# Side-chain replacements in a nanobody designed against a nucleotidyltransferase domain

The target was a polymerase beta nucleotidyltransferase domain-containing protein from Synechococcales.

Target sequence: MGADAIRTVPERWTTPRPLDASPALGPGLNPASLEAGLRRLAGRDDVQALVVFGSRASGRAQHHSDLDLLVIARQADLPPERELPLWQELRTALGDVGVPVDLLVYGRQDAAKLAGSRWHVLGHAARSGRMLYVAE

Starting nanobody, numbered sequentially along the chain: QVQLVESGGGLVQPGGSLRLSCVDSRSIIRYFQANWYRQAPGKERELVAALLTRDIAEYADSVKGRFTISRDNAKNTVYLQMRDLKPEDTAVYYCNLKGGNPRGDTPWGQGTQVTVSS

All structures and binding effects described here were computed, and would need confirmation by experiment.

## 1. Ala50Glu

After Ala50Glu, the binder was predicted to hold the target far more loosely than the starting design did. Ala50, in the binder's CDR2, had packed against Trp119 in a target loop; with glutamate, no reliable binding pose emerged. A longer, charged side chain probably could not fit where a methyl group met the indole ring. Alanine was kept.

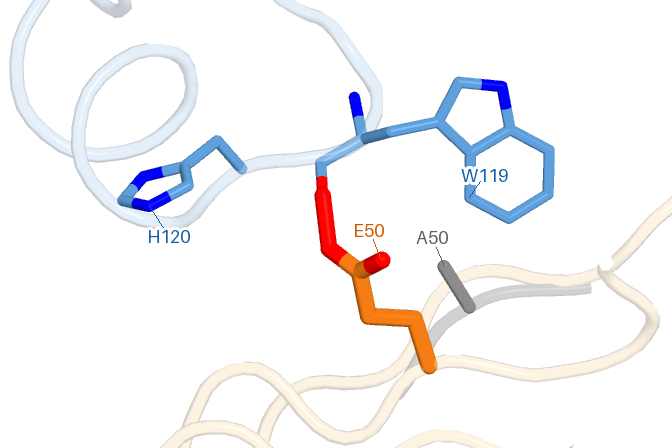
Ala50Glu beside target Trp119 and His120, with the old side chain gray, the new one orange and target residues blue. In every panel, a dashed line is a polar contact in that particular model; the description keeps to bonds found in a majority of the models.

## 2. Tyr59Leu

According to the prediction, the Tyr59Leu variant bound about as well as the starting design. The backbone of CDR2 Tyr59 had hydrogen-bonded to target Arg118, whereas leucine only grazed Arg118 and Trp119. Neither that bond nor the aromatic ring appeared essential, but the replacement was not adopted.

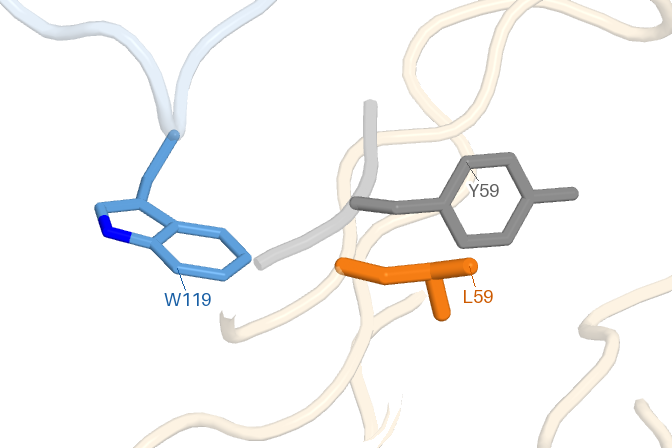
Tyr59Leu with target Trp119.

## 3. Ala50Phe and Pro102Val

Ala50Phe with Pro102Val seemed to diminish predicted affinity sharply. Ala50 had rested on target Trp119, and CDR3 Pro102 on target Tyr106, Asp110 and Leu114, but the variant could not be placed with confidence. Crowding by phenylalanine was plausible, although the two effects could not be separated. Both replacements were dropped.

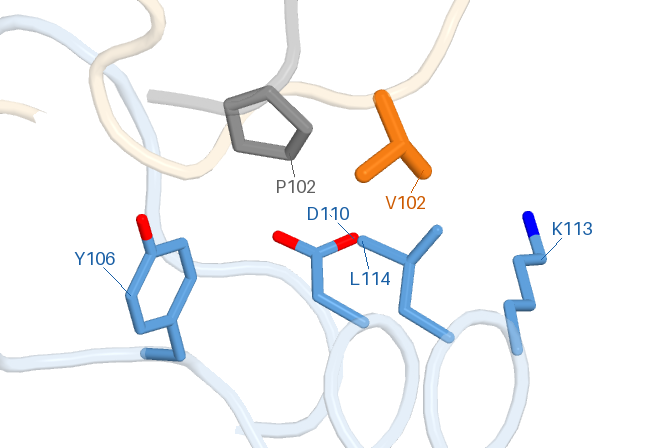
Pro102Val with target Tyr106, Asp110, Lys113 and Leu114.

## 4. Glu58Asp and Pro102Ile

The calculation classed Glu58Asp with Pro102Ile as affinity-reducing. In CDR2, the shorter aspartate preserved the salt bridge to target Arg118 but lost glutamate's packing on Trp119. Ile102 met target Trp87 instead of proline's former partners. The binder's Asn101 gained a hydrogen bond to the target's Val105 backbone, while its Gly99 lost one to Tyr106. Either replacement could have been responsible, and neither was kept.

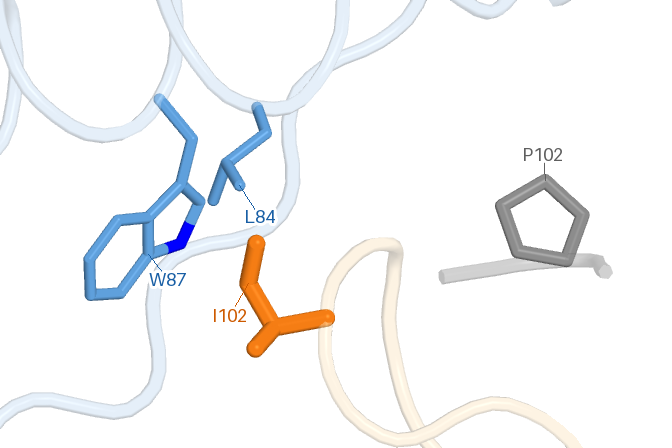
Pro102Ile with target Leu84 and Trp87, the old binder superimposed on the new pose.

## 5. Asn101Pro

After Asn101Pro, the modelled binder held the target more tightly than the starting design did. CDR3 Asn101 had packed on Glu83, in a target helix, and hydrogen-bonded to it through its own backbone. Proline, which lacks a backbone NH, packed on both Glu83 and Tyr106. The neighbouring Pro102 traded target Tyr106 and Asp110 for Glu83 and Leu84, and the Gly99 hydrogen bond disappeared. Consecutive prolines may have stiffened the loop in a shape suited to the helix. This variant became the best design so far.

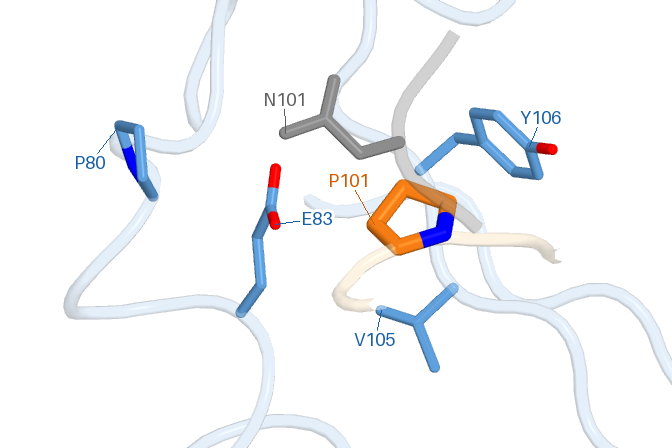
Asn101Pro with target Pro80, Glu83, Val105 and Tyr106.

## 6. Gln33His and Ala50Asn

The variant carrying Gln33His and Ala50Asn was predicted to bind far worse than the best design so far. CDR1 Gln33 had hydrogen-bonded to the backbone of target Trp119, the residue on which Ala50 packed, and the variant yielded no dependable pose. Both replacements thus disturbed recognition of the same loop, leaving their individual costs unknown. They were discarded.

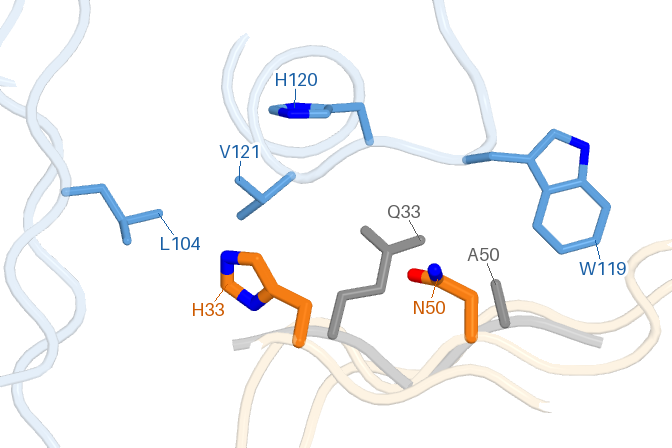
Gln33His and Ala50Asn with target Leu104, Trp119, His120 and Val121.

## 7. Glu58Asp and Gly100Val

Together, Glu58Asp and Gly100Val appeared to lower computed affinity greatly. Aspartate again retained the salt bridge to target Arg118 without packing on Trp119. In CDR3, Gly100 had only brushed target Tyr106, while valine packed on Leu104. These modest contact changes did not explain so large a loss, and the pair was set aside.

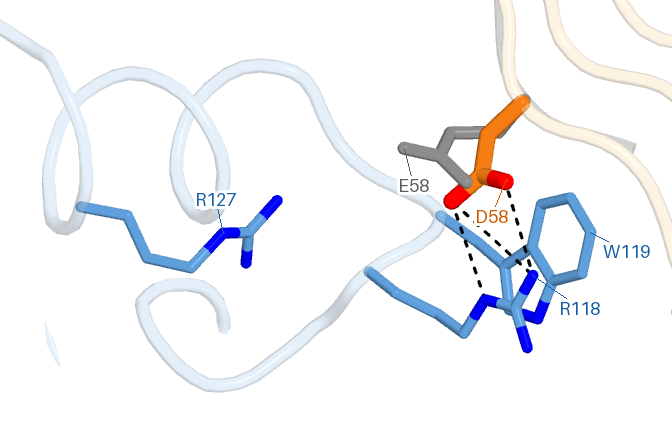
Glu58Asp with target Arg118, Trp119 and Arg127.

## 8. Thr53Ser and Ile56Val

Thr53Ser with Ile56Val was assessed as reducing predicted affinity. Each removed a methyl group from CDR2. Thr53 had packed on target Phe53, whereas serine made only glancing contact with Gly54. Valine maintained isoleucine's contact with target His124, and the binder's Pro102 lost Glu83. The missing contact with the phenyl ring was a plausible cause, though not an isolated one. Neither replacement was retained.

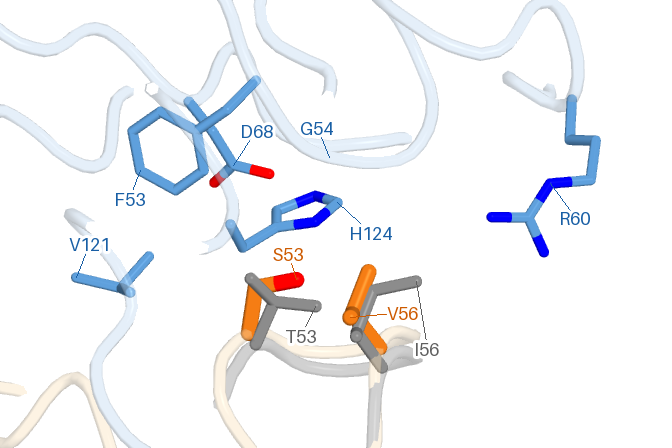
Thr53Ser and Ile56Val with target Phe53, Gly54, Arg60, Asp68, Val121 and His124.

## 9. Arg54Ala and Pro101Asn

After Arg54Ala and Pro101Asn, the binder was expected to grip the target more loosely than the best design so far. CDR2 Arg54 had formed a salt bridge with target Asp66; alanine made no persistent contact. The restored Asn101 touched target Glu83 but not Tyr106, and the binder's Pro102 lost Leu84. Reversing the gain of round 5 could have accounted for the decline, so arginine's contribution remained unclear. Both replacements were rejected.

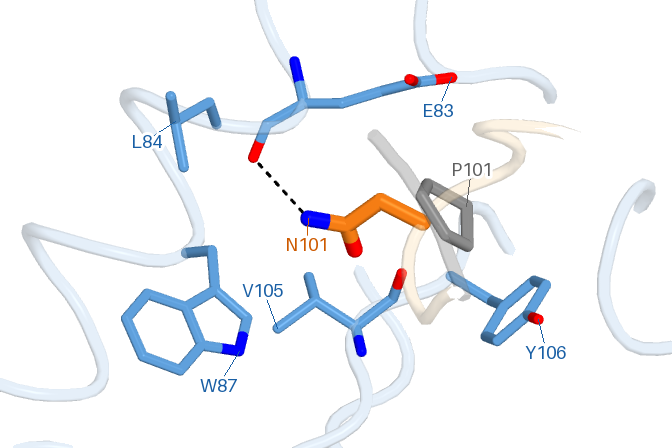
Pro101Asn with target Glu83, Leu84, Trp87, Val105 and Tyr106.

## 10. Ala50Ile

According to the prediction, the Ala50Ile variant bound far worse than the best design so far. Isoleucine still packed on target Trp119, but the pose shifted: the binder's Leu52 lost Trp119, Glu58 lost its salt bridge to Arg118, and Lys98 lost His120. Since even a hydrophobic replacement fared badly, size was the likely constraint, consistent with every larger residue tried here. Alanine stayed.

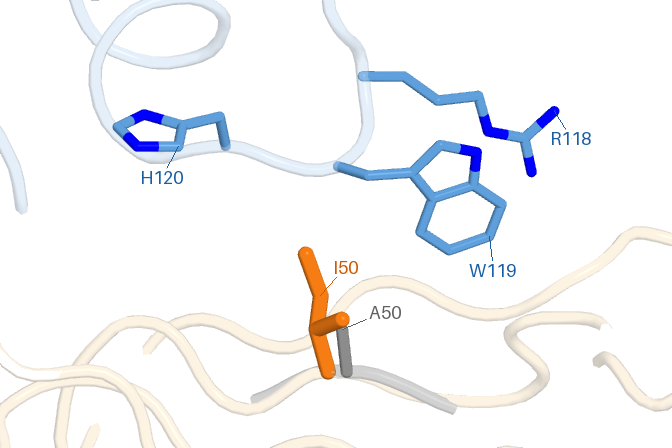
Ala50Ile with target Arg118, Trp119 and His120.

## 11. Tyr59Arg

Tyr59Arg seemed to leave predicted affinity essentially intact. The backbone hydrogen bond to target Arg118 persisted, while the binder's Ala60 gained packing on Trp119 and its Asp61 a salt bridge to Arg118. These additions brought no clear benefit. As in round 2, the side chain at position 59 appeared to matter little, and tyrosine remained.

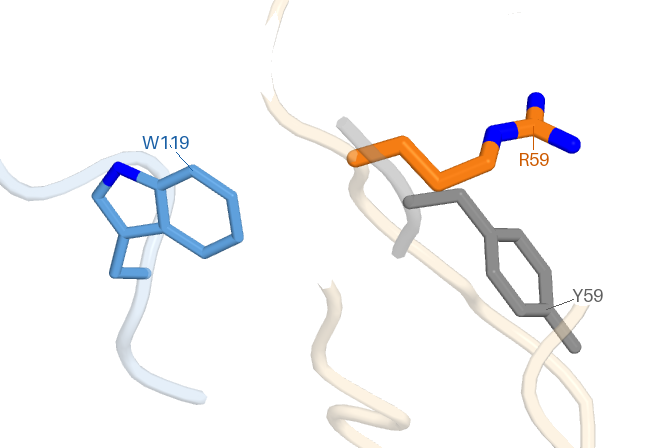
Tyr59Arg with target Trp119.

## 12. Phe32Pro and Glu58Val

The calculation marked Phe32Pro with Glu58Val as affinity-enhancing. CDR1 Phe32 had packed on target Leu104, His120 and Val121; proline lay against the strand residues Asp102 and Leu104. Val58 gave up the salt bridge but packed on both Arg118 and Trp119. The binder's Gln33 gained packing on Val121, and Pro101 on Leu84 and Trp87, while Leu52, Ile56 and Lys98 lost Trp119, His124 and His120, respectively.

The compact proline may have let the loops settle differently, and valine offered a nonpolar surface to the indole, but neither could be credited alone. Both joined Pro101 in the best design so far.

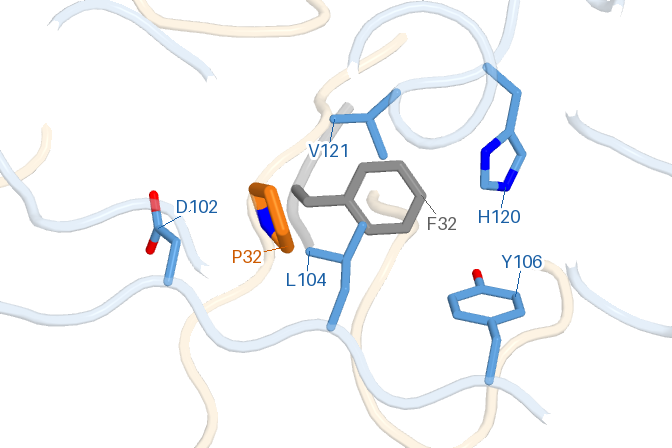
Phe32Pro with target Asp102, Leu104, Tyr106, His120 and Val121.

## 13. Val58Gln

After Val58Gln, the modelled binder held on about as tightly as the best design so far. Glutamine packed on target Arg118 and Trp119 as valine had, and the binder's Leu52 regained Trp119. Position 58 therefore seemed to accept either a polar or a nonpolar neutral residue able to reach both partners. Valine was kept.

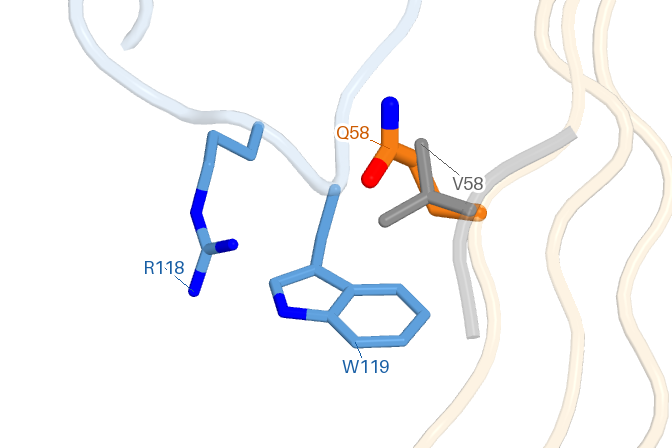
Val58Gln with target Arg118 and Trp119.

## 14. Gly100Val

The Gly100Val variant was predicted to bind worse than the best design so far. Glycine had made no lasting contact, whereas valine packed on target Tyr106. The binder's Ile56, Lys98 and Pro101 regained His124, His120 and Tyr106, respectively, but Pro101 lost Leu84 and Trp87, and Gln33 lost its packing on Val121. Glycine probably permitted a backbone conformation that branched valine resisted, which may also have contributed in round 7. The replacement was not adopted.

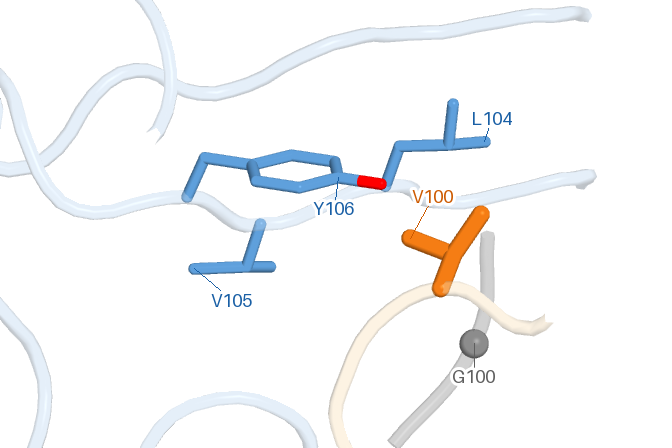
Gly100Val with target Leu104, Val105 and Tyr106.

## 15. Arg54Ala

On its own, Arg54Ala appeared to leave computed affinity about unchanged. The salt bridge to target Asp66 vanished, and alanine formed nothing stable in its place. The bridge thus seemed dispensable here, suggesting that the loss in round 9 came mainly from Pro101Asn. With no gain, arginine was retained.

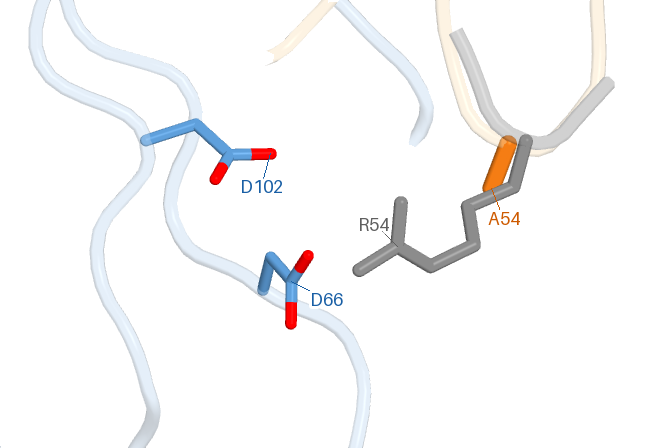
Arg54Ala with target Asp66 and Asp102.

## What the predictions favored

The best design overall came from round 12 and carried Phe32Pro, Glu58Val and Asn101Pro. It was predicted to bind far better than the starting nanobody, with moderate confidence in the modelled interface.

Final sequence: QVQLVESGGGLVQPGGSLRLSCVDSRSIIRYPQANWYRQAPGKERELVAALLTRDIAVYADSVKGRFTISRDNAKNTVYLQMRDLKPEDTAVYYCNLKGGPPRGDTPWGQGTQVTVSS

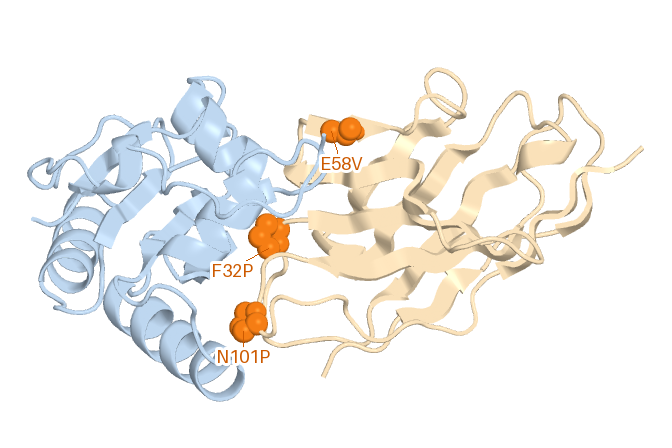
The final complex, with the target pale blue, the binder pale orange and side chains differing from the start as orange spheres.

The predictions favored a close fit around target Trp119 and its neighbours. Binder Leu47, Ala50 and Val58 packed on the tryptophan, Leu52 lay against His120 and Val121, and Gln33 hydrogen-bonded to the backbone of this segment. Position 50 called for a very small side chain, while position 58 accepted valine or glutamine and needed no salt bridge.

On the target helix bearing Glu83, Leu84 and Trp87, the models favored proline at binder position 101, preceded by glycine. Binder Ile29 also packed on Trp87, Pro32 on Leu104, and Thr53 on Phe53. Binder Arg30 paired with target Asp66 and Asp102, and Arg103 with Glu83 and Asp110, although neither arginine was tested. Positions 54 and 59 tolerated the replacements tried.

The clearest changes to avoid were enlarging Ala50 and replacing Gly100 with valine. Shortening residue 58 to aspartate, trimming Thr53 and Ile56, and replacing Gln33 or Pro102 were also disfavored, but only in combinations that left each one's share uncertain.